Client: My target is a thioredoxin domain-containing protein from Lachnospiraceae: MMYNDGESMRNDGESMRIEVKQYGSETCAPCVAIRRKLEEWQRAHPTVKYSYLPIEVHQEEAAQKGILSVPTVIAEIDGTEVARESGYFSLDKMLARLERYMKMAGETEL

The starting nanobody is: QWQLVESGGGLVQAGGSLRLSCTASGFILSSLGNGWYRQTAGNEREWVAFIDEDGDTFYADSVKGRFTISRDNAKNTVYLQMNSLKPEDTAVYYCAAFLGGSSREPDYWGQGTPVTVSS

Co-folded model of the target and the binder:
């Protein structure tokens, strides 16, 4: 199915609100790795809101979002979930996709 | 068959050093996350050190500054250099690998290599 580029570009010029949420645990080695990498990435993208949510104290939120395992990283644009990865995944590929969305919206943070 | 084989454990005096090795067969370690875990009697295995597929390293607070994880891709081997050893480092040490299916637990474990640190 072909998608209309003009519509996906959101030519209205408005700023997107980007939020990345990571659910994790201190007893989970991949969670620690992803957290450090996301913190470093967020410093290079200061308008992106990054939240680390320990699953042990965010159980209700995790249940409402259907989070069954850690690490889980959820990316939201204007409150809408646009990406979710769980387990051991390529964070670089996920973040590259998010950076493309940010560039298409005309919003670039360096 | 896919295997992780640890070596290098033993008895060492407090303040001493040991280098643990973990060699993989049947798969390539550098394409995965690799970790060292340890287990004392009556307790669950706990994470000690982790190296990801990009080569970045991470440590539990209890060993930070004393232990170093590294990987030799040509030898398909991951190492744990343990310096300034303390009696509380006494444990069975396990090498582990993450294949991307499990979120919290490694997919493969070695047999374990005992380390005893005498006071």
């Amino acid at each position: 199915m072909m998608y209309n580029d003009g519509e996906s570009m959101r030519n209205d010029g408005e700023s997107m609100r980007i939020e990345v949420k990571q659910y994790g645990s201190e007893t989970c080695a991949p969670c620690v790795a992803i957290r450090r990498k996301l913190e470093e990435w967020q410093r290079a993208h200061p308008t992106v809101k990054y939240s680390y949510l320990p699953i042990e104290v965010h159980q209700e939120e995790a249940a409402q979002k259907g989070i069954l395992s850690v690490p889980t990283v959820i990316a939201e644009i204007d409150g809408t979930e646009v990406a979710r990865e769980s387990g051991y995944f390529s964070l670089d590929k996920m973040l590259a996709r998010l950076e493309r969305y940010m560039k298409m919206a005309g919003e670039t943070e360096l | 068959q896919w295997q992780l084989v640890e070596s290098g454990g033993g008895l060492v005096q407090a303040g001493g050093s040991l280098r643990l090795s973990c060699t993989a067969s049947g798969f390539i370690l550098s394409s995965l996350g690799n970790g060292w875990y340890r287990q004392t009697a009556g307790n669950e295995r706990e994470w000690v050190a982790f190296i990801d597929e990009d080569g970045d390293t991470f440590y539990a607070d209890s060993v930070k500054g004393r232990f170093t994880i590294s990987r030799d891709n040509a030898k398909n081997t991951v190492y744990l250099q343990m310096n300034s050893l303390k009696p509380e480092d006494t444990a069975v040490y396990y090498c582990a690998a993450f294949l991307g299916g499990s979120s919290r637990e490694p997919d493969y474990w070695g047999q374990g290599t005992p380390v005893t640190v005498s006071s």

How does it sit?

Consultant: The structures and binding outcomes here all come from computation, not measurement. Numbering is sequential along each chain, with no antibody scheme.

Framework Trp47 and CDR2's Phe50 and Phe58 lie along a target helix, with CDR3's Phe98 against its Pro30. Binder Asp52, Asp54 and Asp56 form salt bridges with target Lys37, and binder Glu53 makes a backbone hydrogen bond to Tyr88 in a target loop. CDR3 also reaches target Val70 and Glu56.

Client: I'm thinking about Gly100Lys for the binder. Worth it?

Consultant: Probably, yes. A gain in binding is predicted. In CDR3, glycine only grazes target Tyr88, whereas lysine rests against it, and binder Gly101 and Ser102 gain backbone hydrogen bonds with it. That pairing plausibly outweighs losing the salt bridge from binder Arg104 to target Glu56. This variant becomes the parent sequence.

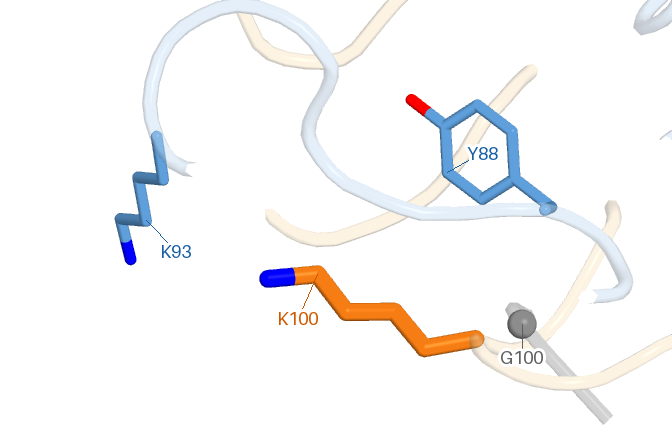
Gly100Lys is shown with the old residue gray, the new one orange, and target Tyr88 and Lys93 blue. Here and below, any dashes link polar atoms that lie close in one sampled model; a bond that most other predictions lack is treated as absent in the text.

Client: True or false: Ser103Gly would cost some binding.

Consultant: False; it is predicted to gain binding. This CDR3 serine lightly touches target Ser69, Val70 and Gly87, and glycine adds only a brush with Pro30. Those contacts explain little, though glycine's backbone freedom may help the loop settle. The replacement joins the parent sequence.

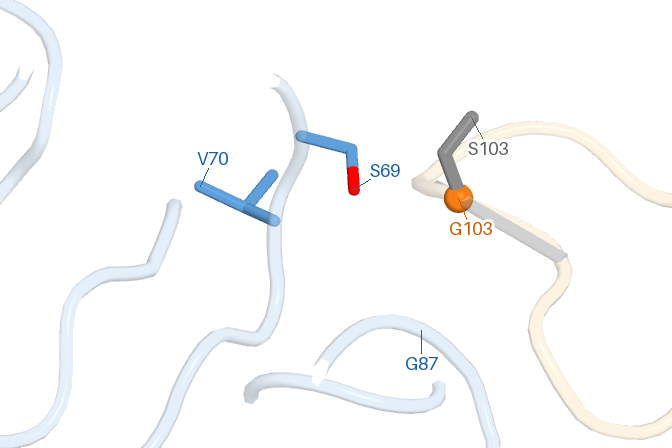
Ser103Gly is shown with target Ser69, Val70 and Gly87.

Client: Does the Phe98Val variant outperform the parent sequence?

Consultant: No, it is predicted to underperform. Valine still meets target Pro30 and Tyr88, but binder Asp52 and Glu53 lose their contacts with Tyr88. The larger ring may hold that tyrosine where CDR2 can reach it, so Phe98 stays.

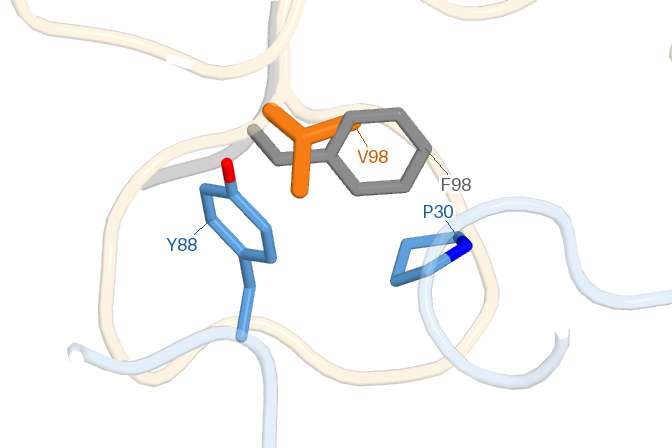
Phe98Val is shown with target Pro30 and Tyr88.

Client: Would Phe58Leu be worth making?

Consultant: Probably not; binding is predicted to fall. Phenylalanine lies against Ala33, Arg36 and Lys37 of the target helix, while leucine meets Val32, Ala33 and Arg36. Both are hydrophobic, but a flat ring probably covers this surface better than a branched chain.

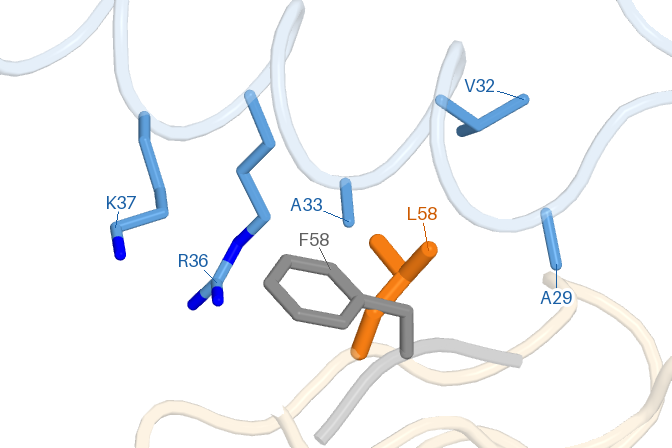
Phe58Leu is shown with target Ala29, Val32, Ala33, Arg36 and Lys37.

Client: True or false: Gly33Tyr would weaken binding.

Consultant: True, and the predicted loss is large. This CDR1 glycine scarcely reaches target Tyr88. Tyrosine presses against both Tyr88 and Pro30, but binder Phe50, Asp52 and Glu53 all lose their hold on Tyr88. The added ring seems to crowd out better contacts than it makes.

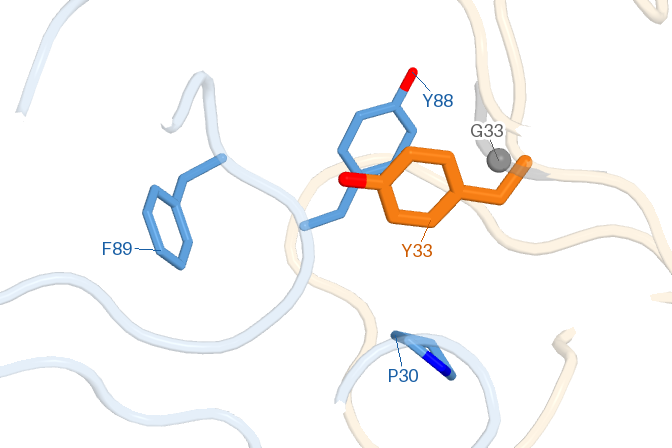
Gly33Tyr is shown with target Pro30, Tyr88 and Phe89.

Client: Does Phe50Met bind better than the parent sequence?

Consultant: No, it is predicted to bind far worse. Phenylalanine spans target Ala29, Pro30, Ala33 and Tyr88, and methionine keeps all but Ala33. A rigid ring probably fills the space between helix and loop as a slender, flexible chain cannot.

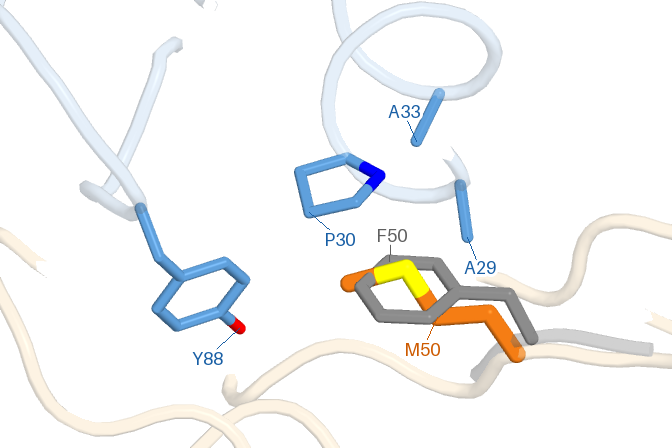
Phe50Met is shown with target Ala29, Pro30, Ala33 and Tyr88.

Client: I'm considering Gly33Trp with Gly101Thr. Worth it?

Consultant: Probably not; binding is predicted to fall sharply. In the parent sequence, Gly33 sits close to target Tyr88 and Gly101 bonds to its backbone. The variant cannot be placed reliably, so its contacts are unknown. Crowding would fit the Gly33Tyr result, but either replacement could be responsible.

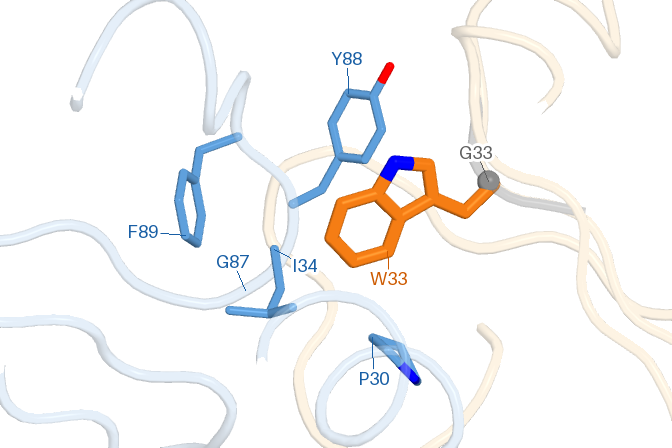
Gly33Trp is shown with target Pro30, Ile34, Gly87, Tyr88 and Phe89.

Client: True or false: Asp52Ile would cost some binding.

Consultant: False; predicted binding stays about the same. Isoleucine gives up the salt bridge to target Lys37 but still leans on Tyr88, and binder Glu53 now packs against that tyrosine too. Binder Asp54 and Asp56 may be enough to satisfy the lysine. The parent sequence keeps Asp52.

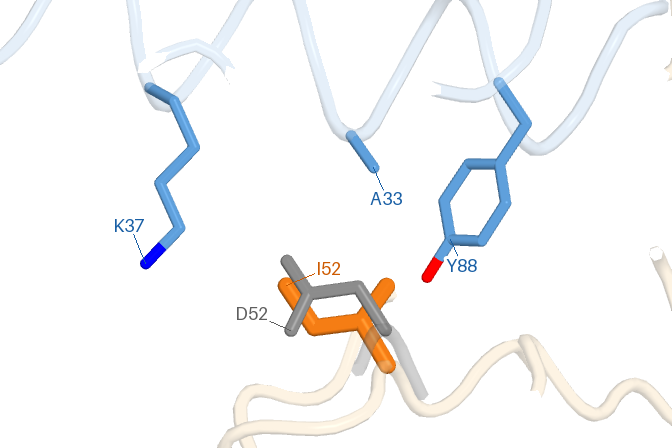
Asp52Ile is shown with target Ala33, Lys37 and Tyr88.

Client: Does the variant with Asp54Trp and Asp56Gln outperform the parent sequence?

Consultant: No, it is predicted to underperform by a wide margin. Both salt bridges to target Lys37 disappear. Tryptophan rests on target Ser90, and glutamine only skims Arg36, Lys37 and Glu40. Losing the charge pairing likely costs more than is gained by removing an acid near target Asp92, though neither replacement is assessed alone.

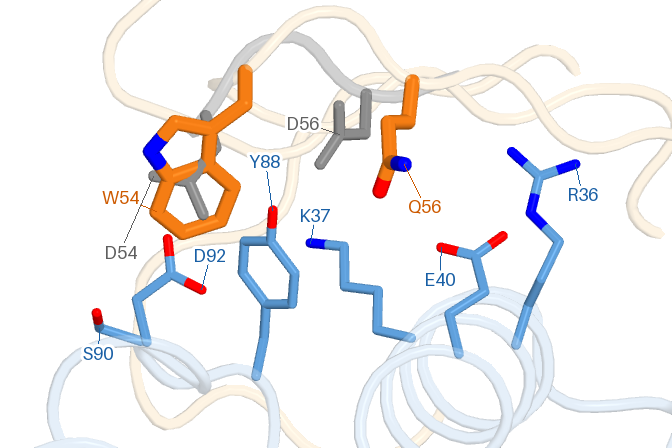
Asp54Trp and Asp56Gln are shown with target Arg36, Lys37, Glu40, Tyr88, Ser90 and Asp92.

Client: Is Phe98His with Gly101Val worthwhile?

Consultant: Probably not; a steep drop in binding is predicted. Histidine keeps target Pro30 but loses Tyr88, and valine lacks glycine's backbone hydrogen bond to Tyr88. Binder Phe50, Asp52 and Glu53 let go of that tyrosine too. A smaller polar ring, a more restricted backbone, or both may unsettle the whole cluster.

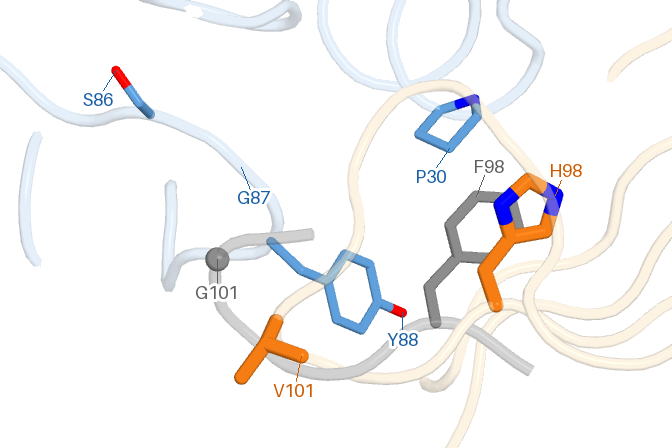
Phe98His and Gly101Val are shown with target Pro30, Ser86, Gly87 and Tyr88.

Client: True or false: Glu53Trp would weaken binding.

Consultant: False; binding is expected to hold about level. The hydrogen bond to target Tyr88 uses the binder's backbone and survives the replacement. Tryptophan adds packing against target Tyr88, Phe89 and Ser90 without evident benefit, so the backbone may be what matters here. Glu53 stays.

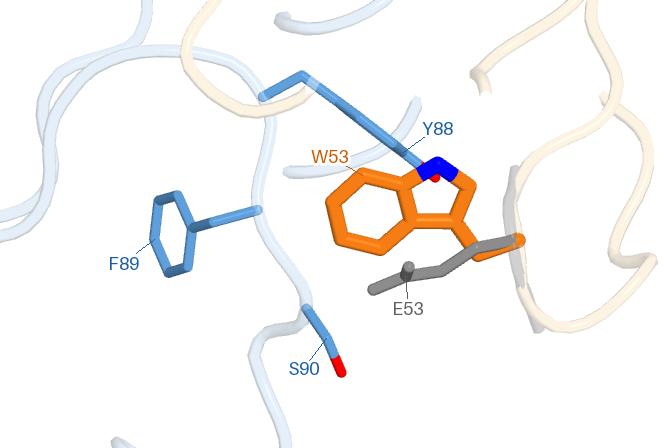
Glu53Trp is shown with target Tyr88, Phe89 and Ser90.

Client: Does Ser31Asp with Phe58Tyr outperform the parent sequence?

Consultant: Yes, it is predicted to bind better. Neither serine nor aspartate at CDR1 position 31 makes a lasting target contact. Tyr58 keeps a ring against target Ala33 and Arg36 and trades Lys37 for Val32. Binder Thr57 gains a backbone hydrogen bond to target Arg36, and binder Lys64 no longer sits near that like charge.

Leucine at 58 touches the same residues as tyrosine yet fares worse, which suggests the ring matters. Still, the gain cannot be assigned to either replacement alone. Both enter the parent sequence.

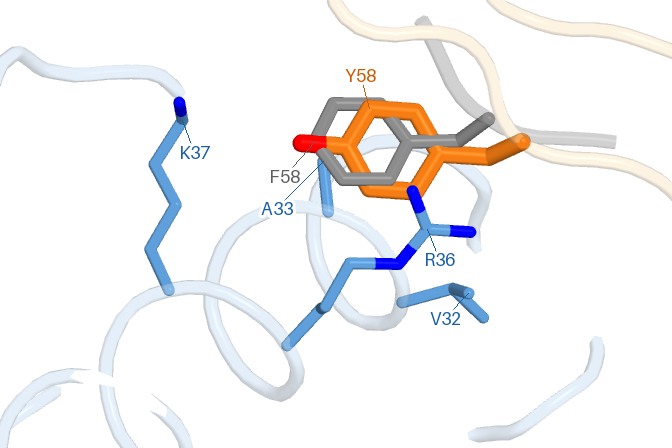
Phe58Tyr is shown with target Val32, Ala33, Arg36 and Lys37.

Client: I'm thinking about Arg104Lys. Worth it?

Consultant: Not for binding; no real change is expected. This CDR3 arginine lies against target Cys28 and Val70 and pairs with the Val70 backbone. Lysine keeps the pairing and the Cys28 contact, exchanging Val70 packing for packing and a hydrogen bond at target Thr27. It looks like an even trade between long, positive side chains, and Arg104 stays.

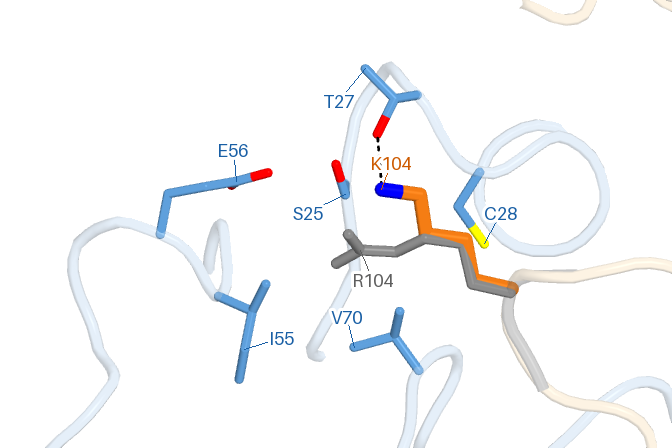
Arg104Lys is shown with target Ser25, Thr27, Cys28, Ile55, Glu56 and Val70.

Client: True or false: Lys100Asn with Arg104Tyr would cost some binding.

Consultant: True, a loss is predicted. Asparagine only grazes target Tyr88, as lysine now does in the parent sequence. Tyrosine keeps arginine's contacts and adds target Thr27, but binder Phe98 comes away from Tyr88. That, or removing two positive charges, may explain the loss; the replacements' shares are unclear.

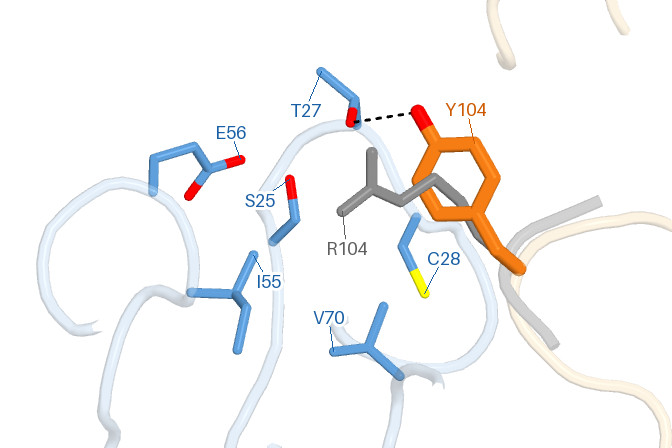
Arg104Tyr is shown with target Ser25, Thr27, Cys28, Ile55, Glu56 and Val70.

Client: Does the Lys100Ile variant outperform the parent sequence?

Consultant: No, its predicted binding is weaker. Isoleucine sits against target Tyr88 and Phe89, making more contact than lysine, so the contacts don't explain this. Lysine's charge or flexibility may suit the loop better.

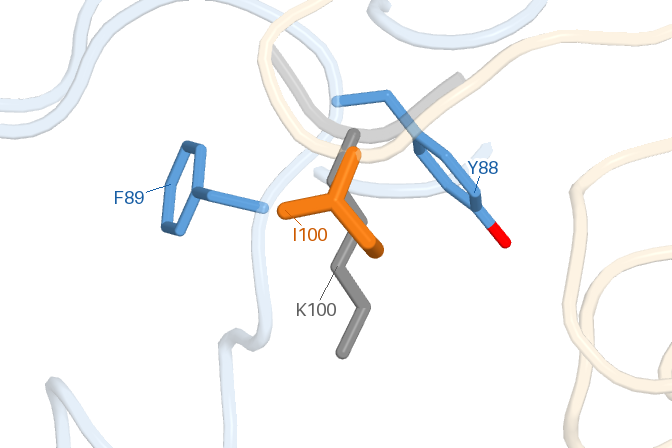
Lys100Ile is shown with target Tyr88 and Phe89.

Client: Would Gly103Tyr with Arg104Asn be worth making?

Consultant: Probably not; binding is predicted to fall. Tyrosine replaces glycine's light touches with packing against target Ser69, Val70 and Ser86, and asparagine keeps arginine's contacts. However, binder Phe98 loses target Tyr88. Bulk at 103 may shift CDR3, consistent with glycine's advantage over serine, though asparagine could also contribute.

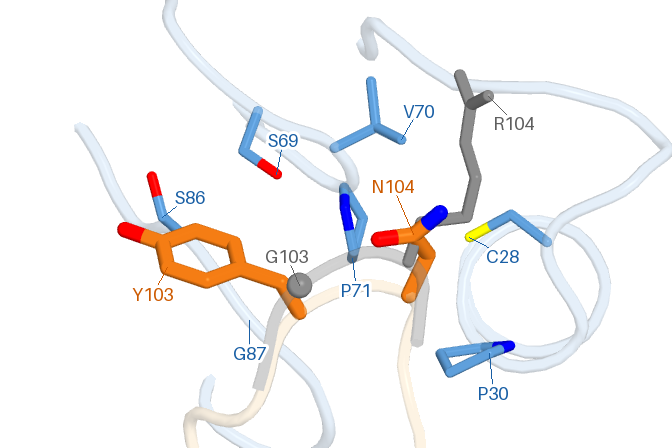
Gly103Tyr and Arg104Asn are shown with target Cys28, Pro30, Ser69, Val70, Pro71, Ser86 and Gly87.

Client: Which design ranks highest overall?

Consultant: The one carrying Ser31Asp, Phe58Tyr, Gly100Lys and Ser103Gly. It is predicted to bind far better than the start, with moderate confidence in its modelled interface.

Its sequence is: QWQLVESGGGLVQAGGSLRLSCTASGFILSDLGNGWYRQTAGNEREWVAFIDEDGDTYYADSVKGRFTISRDNAKNTVYLQMNSLKPEDTAVYYCAAFLKGSGREPDYWGQGTPVTVSS

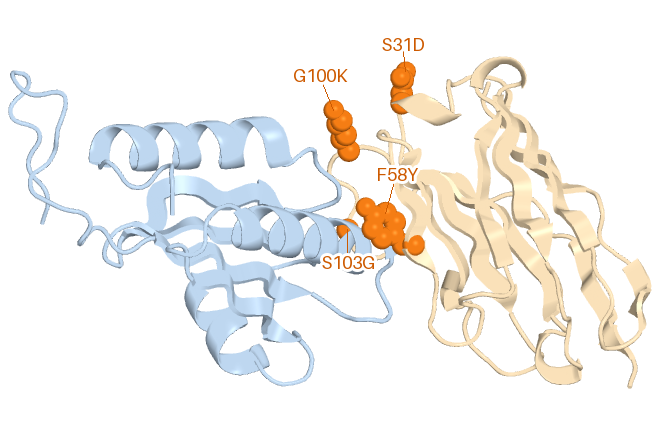
The whole complex is shown with the target pale blue, the binder pale orange, and side chains that differ from the start as orange spheres.

Client: So what does this target want from a binder?

Consultant: The predictions favor aromatic rings at binder positions 50, 58 and 98, covering the target helix alongside Trp47, with Phe50 and Phe98 also meeting target Tyr88. They favor acids facing target Lys37: binder Asp52 can give way to isoleucine, but Asp54 and Asp56 are best not replaced together.

In CDR3, they favor lysine at 100, glycine at 103 and arginine or lysine at 104, with backbone hydrogen bonds from Gly101 and Ser102 to target Tyr88 and from residue 104 to target Val70. They disfavor bulk at binder position 33, and extra packing that comes at the expense of the cluster around target Tyr88.